# Replacements in a minibinder against HypA

The target was the hydrogenase maturation factor HypA.

Target sequence: MAITQSVVDAVCEHAAGRRVHSIKLEIGALCAVVPDSMQFCFELATEGTVADGARLDLDVQPGAARCRTCAKEFELRDLILLCPCGSADVEVLAGRDLKILSMEVG

Starting binder sequence: SLSEEIKEAIKEIEKESPEVAEILRELLEKGEEDPVFNFIILYLRNGDPSKHISKLKSYREKVLNQ

Folding the sequences together gives this model.
Amino acid sequence: MAITQSVVDAVCEHAAGRRVHSIKLEIGALCAVVPDSMQFCFELATEGTVADGARLDLDVQPGAARCRTCAKEFELRDLILLCPCGSADVEVLAGRDLKILSMEVG
Amino acid sequence: SLSEEIKEAIKEIEKESPEVAEILRELLEKGEEDPVFNFIILYLRNGDPSKHISKLKSYREKVLNQ
């Protein structure tokens, strides 16, 4: 809930009163966001705002980690923080962010 | 708890729309707490779920057909 409302608030602030037609949103794979659920919640949360009826394009990006044992960087597709070498001693580099990539307004 | 609050809100919605309440209960059984909570919040804020009934039904079909 809080994530969707935060996105809607940011969209409306950036729009500055202009009608929003579409939003492209980048979602890190480690955010635990279900795309269909977010689509539905976004449609509900935008009703009555300048973003009502706007298309939401979701771009889910894989996470990234670096192994502290073998120093390799590898992709994270879920919350299992395990290097292919078998080590669980890893540093998460990316995948926890959610950001608005672009908006079509006017 | 949030789950108990959701169930109580569905009972109140059922008094006005048994169809909507049934859909919300089905979604809860499938683990869809966040979408149900969001719908309930908007329902309570607006007092008229009819605007969103078709969206709720479409979402239900996606969940049930997975």

All structures were model-generated, and the binding effects were predicted from them rather than measured.

## K55E and Y59F

The first candidate replaced Lys55 and Tyr59 in helix 4 of the starting binder, which had no reliably modelled position on the target. The pair was predicted to disfavor binding. The candidate could not be placed either, so no contact explained the difference, and the start remained the running best.

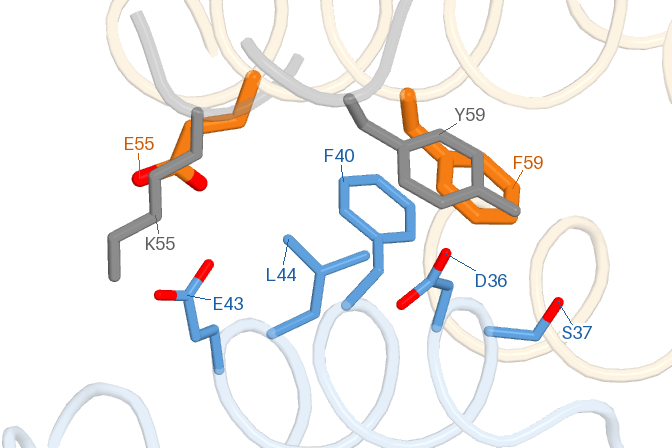
Y59F and K55E near target Asp36, Ser37, Phe40, Glu43 and Leu44, with old side chains gray, new ones orange and target residues blue. Only one of the repeated predictions is pictured each time, with dashes for its possible hydrogen bonds; the text goes by what most predictions agree on, which may be fewer bonds.

## D34E and H52R

Binder Asp34 in helix 3 and His52 in helix 4 likewise had no dependable contacts. The binder bearing D34E and H52R was predicted to engage the target more tightly, and became the running best. A defined complex emerged: Glu34 lay against target Met1 and hydrogen-bonded to its backbone, while Arg52 packed against target Leu44 and Glu47, forming a salt bridge with the latter. Longer reach may have helped at either position.

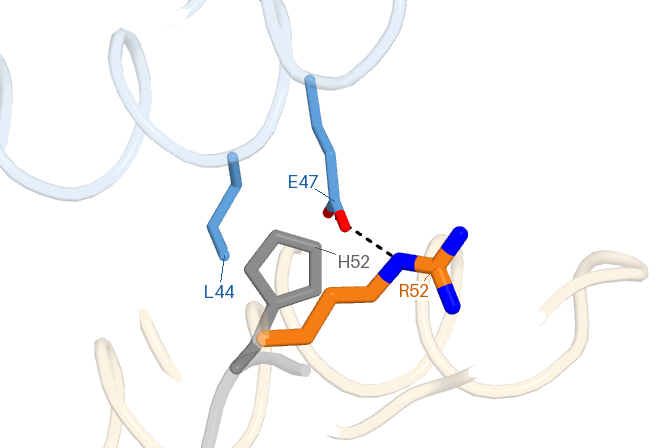
H52R beside target Leu44 and Glu47.

## N38Y

Asn38, in binder helix 3, rested against target Met1 and Cys41. As a result of N38Y, predicted affinity roughly held, and the replacement was not kept. Tyrosine additionally reached target Thr4 and Ala45 and hydrogen-bonded to the Gln5 backbone, while binder Leu56 settled against target Phe40. The broader contact brought no evident benefit.

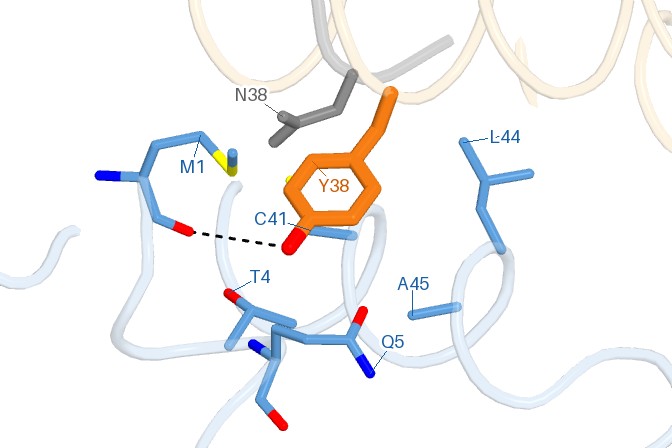
N38Y among target Met1, Thr4, Gln5, Cys41, Leu44 and Ala45.

## K51Y and Y59F

In binder helix 4, Lys51 formed a salt bridge with target Asp52, and Tyr59 lay across target Asp36, Ser37 and Phe40. With K51Y and Y59F in place, predicted binding was weaker than for the running best. The binding geometry became uncertain, perhaps through loss of the lysine's charge, the tyrosine's hydroxyl, or both.

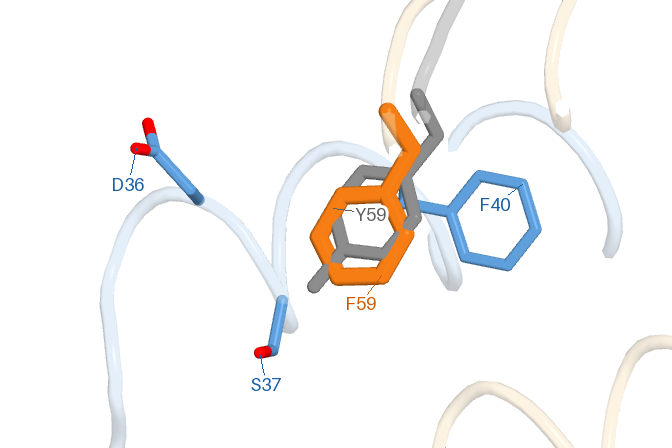
Y59F beside target Asp36, Ser37 and Phe40.

## R52P and L56P

Binder Arg52 contacted target Leu44 and Glu47, while Leu56 only grazed target Phe40. Given R52P and L56P, predicted binding dropped sharply, and no convincing complex remained. Proline cannot donate a backbone hydrogen bond, so these replacements probably disrupted helix 4 as well as removing the salt bridge.

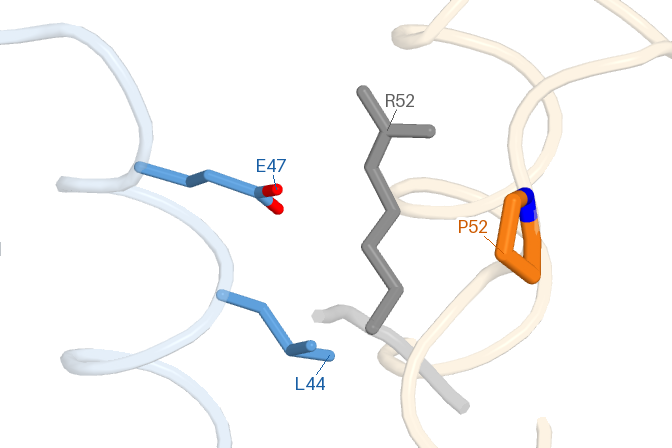
R52P beside target Leu44 and Glu47, with the variant laid onto the earlier design's pose.

## N38M

Binder Asn38 still touched target Met1 and Cys41. Binding was computed for N38M, which helped and was carried forward. Methionine packed against target Cys41 and Leu44, and binder Leu56 closed onto target Phe40. A flexible, nonpolar side chain probably suited this hydrophobic patch better than an amide.

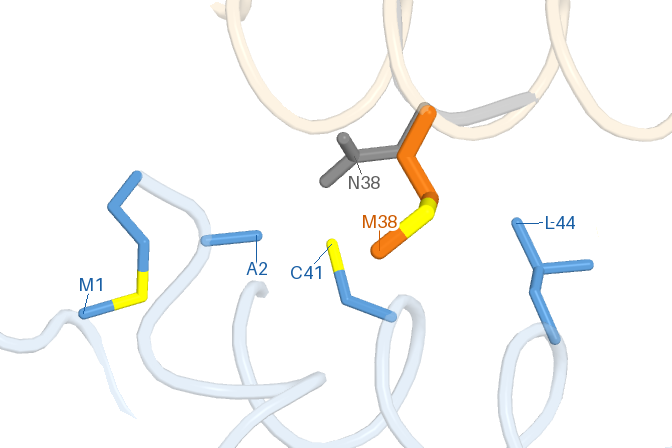
N38M among target Met1, Ala2, Cys41 and Leu44.

## P35V and F39W

In binder helix 3, Pro35 contacted target Phe40 and Cys41, and Phe39 contacted target Phe40 and Leu44. P35V with F39W was predicted to disfavor binding and was dropped. Both positions kept their partners, Val35 also reached target Ser37, and binder Glu32 and Tyr59 gained hydrogen bonds to that serine. The contacts did not explain the decline.

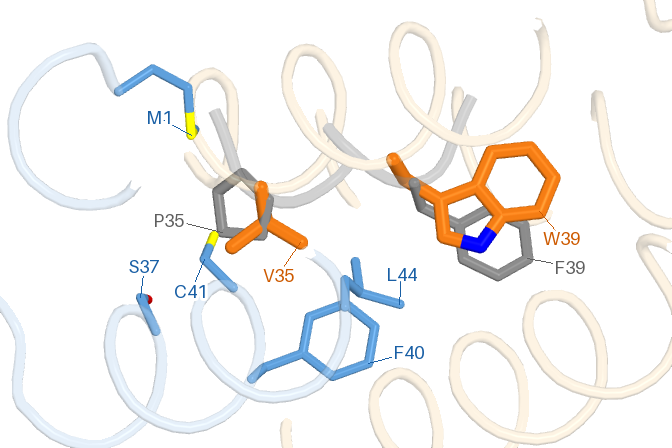
P35V and F39W near target Met1, Ser37, Phe40, Cys41 and Leu44.

## K62I

Lys62, in binder helix 4, just brushed target Asp36. The binder bearing K62I was predicted to engage the target about as tightly as the running best, which stayed unchanged. Isoleucine packed against Asp36, but nonpolar contact with an acidic residue presumably offered little.

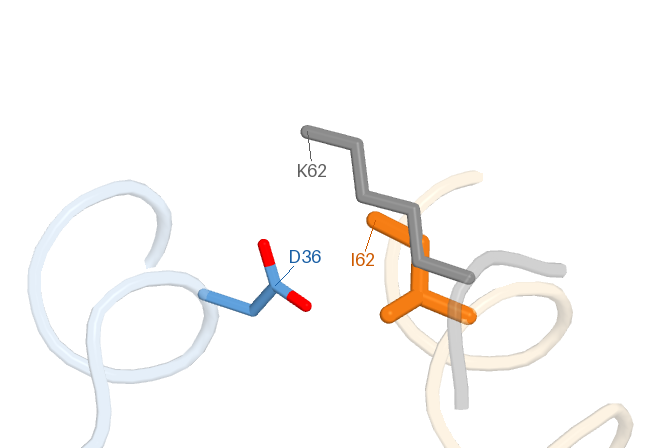
K62I beside target Asp36.

## L42F and Y59I

Leu42, in binder helix 3, packed against target Leu44, and Tyr59 covered target Asp36, Ser37 and Phe40. As a result of L42F and Y59I, predicted affinity decreased greatly. The binder could no longer be placed with confidence. Crowding at position 42 and loss of the ring at 59 were both plausible causes.

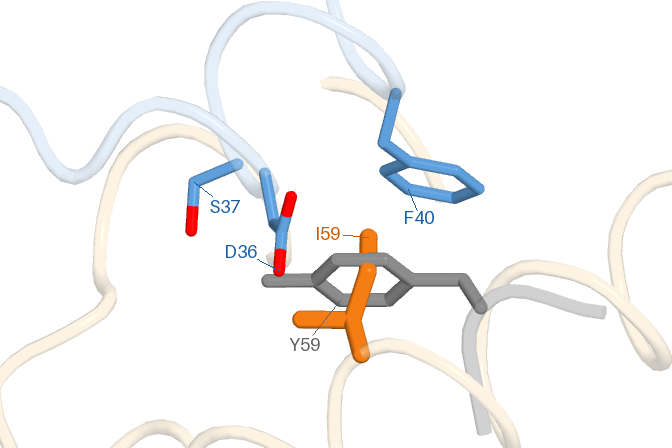
Y59I beside target Asp36, Ser37 and Phe40.

## I53L

Ile53, in binder helix 4, had no consistent contact with the target. With I53L in place, predicted binding was weaker than for the running best. Leucine made no steady contact either, yet binder Arg52 lost its packing against target Leu44, and binder Lys55 against target Phe40. The altered shape may have shifted the helix.

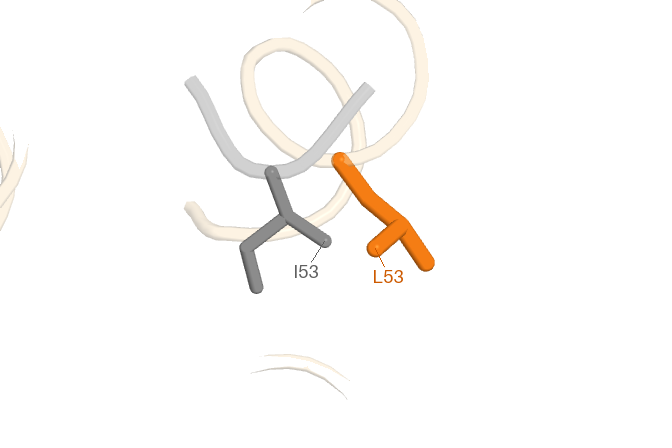
I53L, with no target residue close enough to be drawn.

## F39Y and P49S

Binder Phe39 touched target Phe40 and Leu44, whereas Pro49, in a binder loop, made no lasting contact. Given F39Y and P49S, predicted binding rose, and the candidate became the running best. Tyr39 retained only Leu44, Ser49 stayed off the interface, and binder Lys55 and Leu56 no longer packed against Phe40. These contacts did not account for the gain.

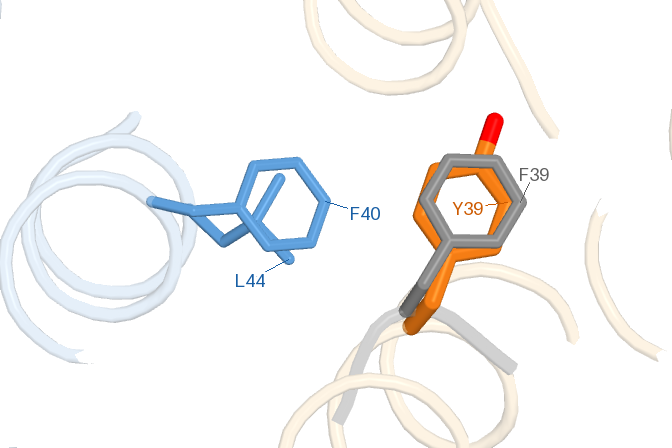
F39Y beside target Phe40 and Leu44.

## E34N and Y59K

Binder Glu34 touched target Met1 and hydrogen-bonded to its backbone, while Tyr59 rested on target Asp36, Ser37 and Phe40. Binding was computed for E34N with Y59K, which hurt it severely and left no reliable complex. Asparagine may have fallen short of Met1, and lysine, despite the nearby Asp36, may have been a poor substitute for a flat ring.

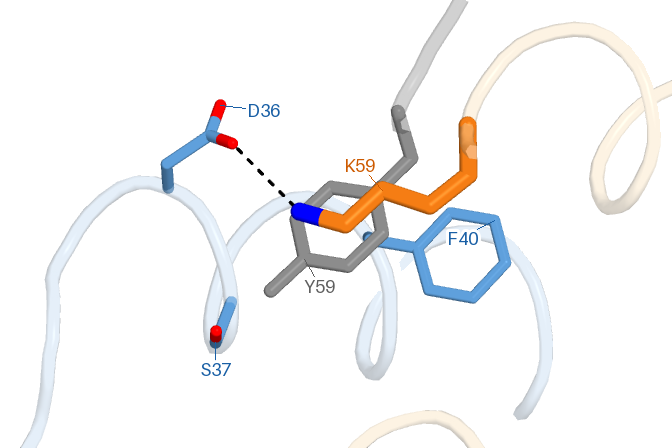
Y59K beside target Asp36, Ser37 and Phe40.

## R52K and Y59Q

Binder Arg52 bridged to target Glu47 and touched Leu44, while Tyr59 spanned target Asp36, Ser37 and Phe40. R52K with Y59Q was predicted to disfavor binding strongly, and the binder's placement again became uncertain. Lysine preserved the charge, so the likely cause was loss of arginine's broad guanidinium group, the aromatic ring, or both.

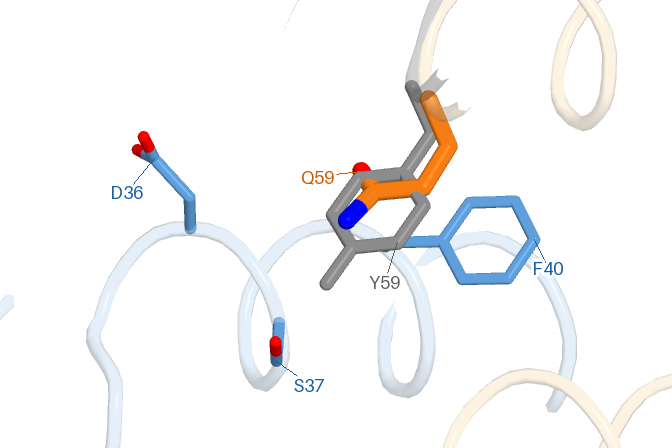
Y59Q beside target Asp36, Ser37 and Phe40.

## L42A and N46H

In binder helix 3, Leu42 touched target Leu44, and Asn46 had no stable partner. The binder bearing L42A and N46H was predicted to engage the target more tightly, and became the running best. Ala42 still reached Leu44, while His46 packed against target Glu47 and hydrogen-bonded to its backbone.

Binder Leu56 regained target Phe40, and Lys62 settled on target Asp36. Meanwhile binder Met38 left Leu44, Arg52 stopped packing against Glu47, and Lys55 lost a salt bridge to it. The smaller residue and the new hydrogen bond may together have reseated the helices.

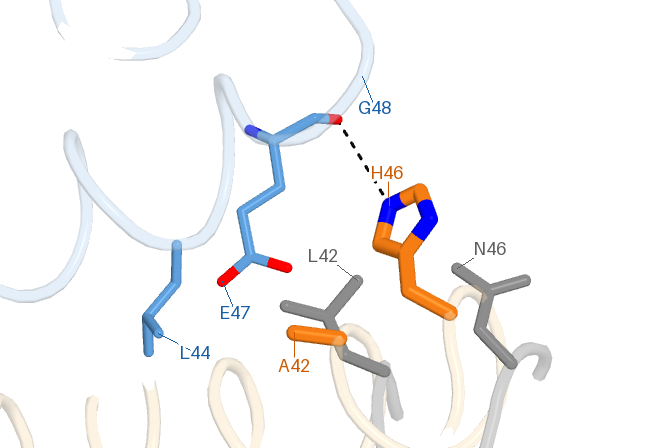
L42A and N46H near target Leu44, Glu47 and Gly48.

## E16R and M38A

Glu16, in binder helix 1, had no persistent target contact, and binder Met38 now touched target Cys41 and Ala45. As a result of E16R and M38A, predicted affinity increased, and both were kept. Ala38 contacted Cys41 alone, and Arg16 stayed off the interface. Alanine may have preserved nonpolar character with an easier fit, although added positive charge could also have helped against this acidic target.

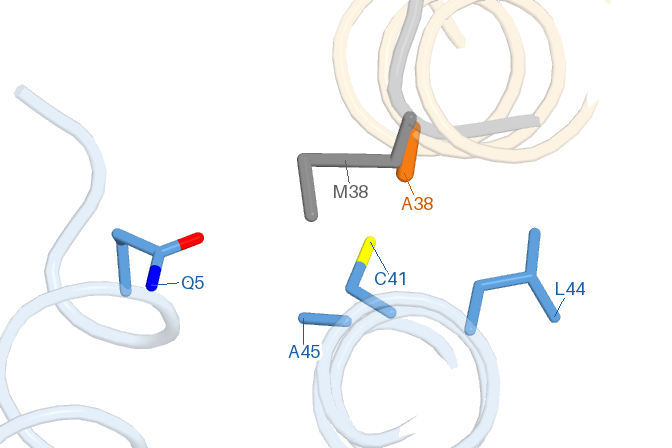
M38A among target Gln5, Cys41, Leu44 and Ala45.

## A38E and A42E

Binder Ala38 and Ala42 sat against target Cys41 and Leu44, respectively. With A38E and A42E in place, predicted binding was far weaker than for the running best. Both glutamates touched Leu44, and Glu38 kept Cys41, but binder His46 lost its hold on target Glu47. New contacts from binder Pro35 to target Ser37, and from Lys55 to Leu44 and Glu47, did not compensate. Burying carboxylates against a hydrophobic surface was probably costly.

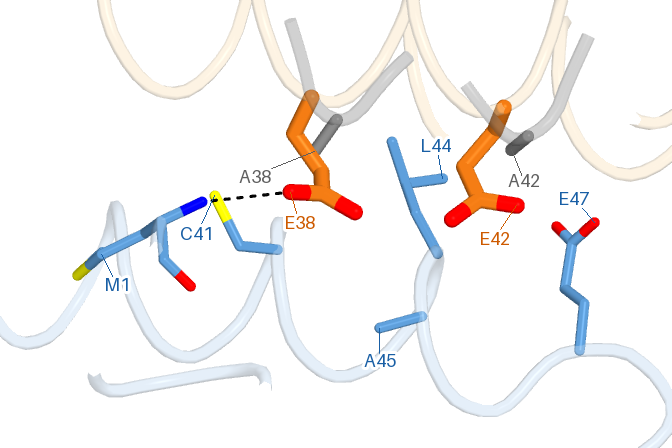
A38E and A42E near target Met1, Cys41, Leu44, Ala45 and Glu47.

## L56V and Y59T

Binder Leu56 packed against target Phe40, which Tyr59 also touched along with Asp36 and Ser37. Given L56V and Y59T, predicted binding dropped steeply. Both new residues reached Phe40, but Thr59 missed Asp36 and Ser37. Binder Glu32 and Pro35 gained contact with Ser37, and Ala38 with target Leu44. Short, β-branched side chains probably covered the site poorly and may have weakened helix 4.

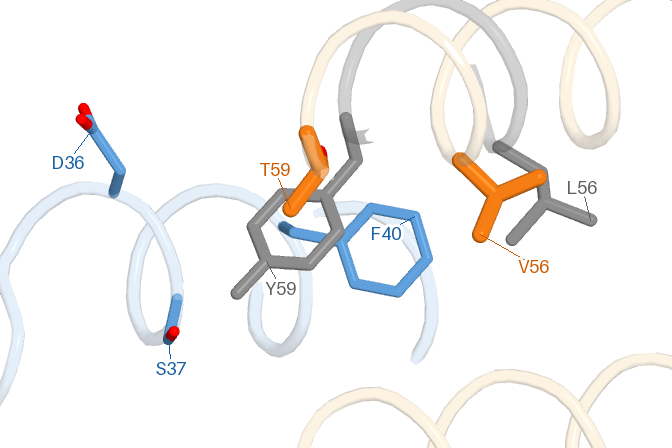
Y59T and L56V near target Asp36, Ser37 and Phe40.

## The final design and the target's preferences

The best design overall was the candidate that introduced E16R and M38A. Relative to the start, it carried E16R, D34E, N38A, F39Y, L42A, N46H, P49S and H52R. Its interface was confidently modelled, and its predicted binding was far stronger.

Final binder sequence: SLSEEIKEAIKEIEKRSPEVAEILRELLEKGEEEPVFAYIIAYLRHGDSSKRISKLKSYREKVLNQ

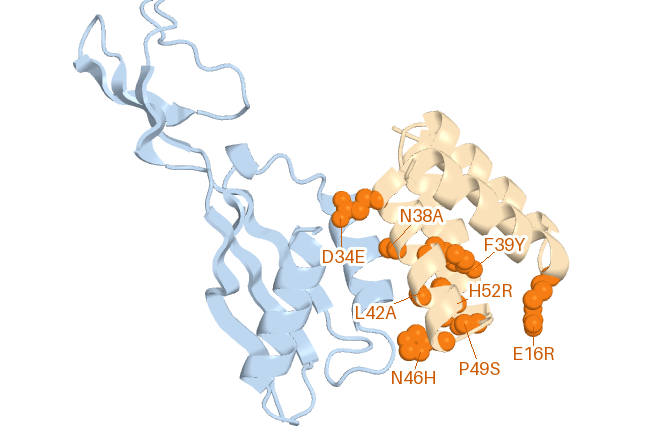
The final complex, with the target pale blue, the binder pale orange and side chains that differ from the start as orange spheres.

The predictions favored covering the target's hydrophobic Phe40, Cys41 and Leu44 with binder helices 3 and 4. Small nonpolar residues suited binder positions 38 and 42, facing Cys41 and Leu44. Around them, binder Pro35 met Phe40 and Cys41, Tyr39 met Leu44, and Leu56 met Phe40.

At one edge, the predictions favored binder His46 at the backbone of target Glu47 and Arg52 at its carboxylate, with Lys55 against target Glu43. At the other, they favored binder Tyr59 across target Asp36, Ser37 and Phe40, while position 62 tolerated lysine or isoleucine. Every candidate lacking Tyr59 fared worse, although each also carried another replacement.

The predictions argued against glutamates at binder positions 38 and 42, prolines within helix 4, the P35V and F39W pair, and leucine in place of Ile53. Additional contacts alone did not reliably improve predicted binding.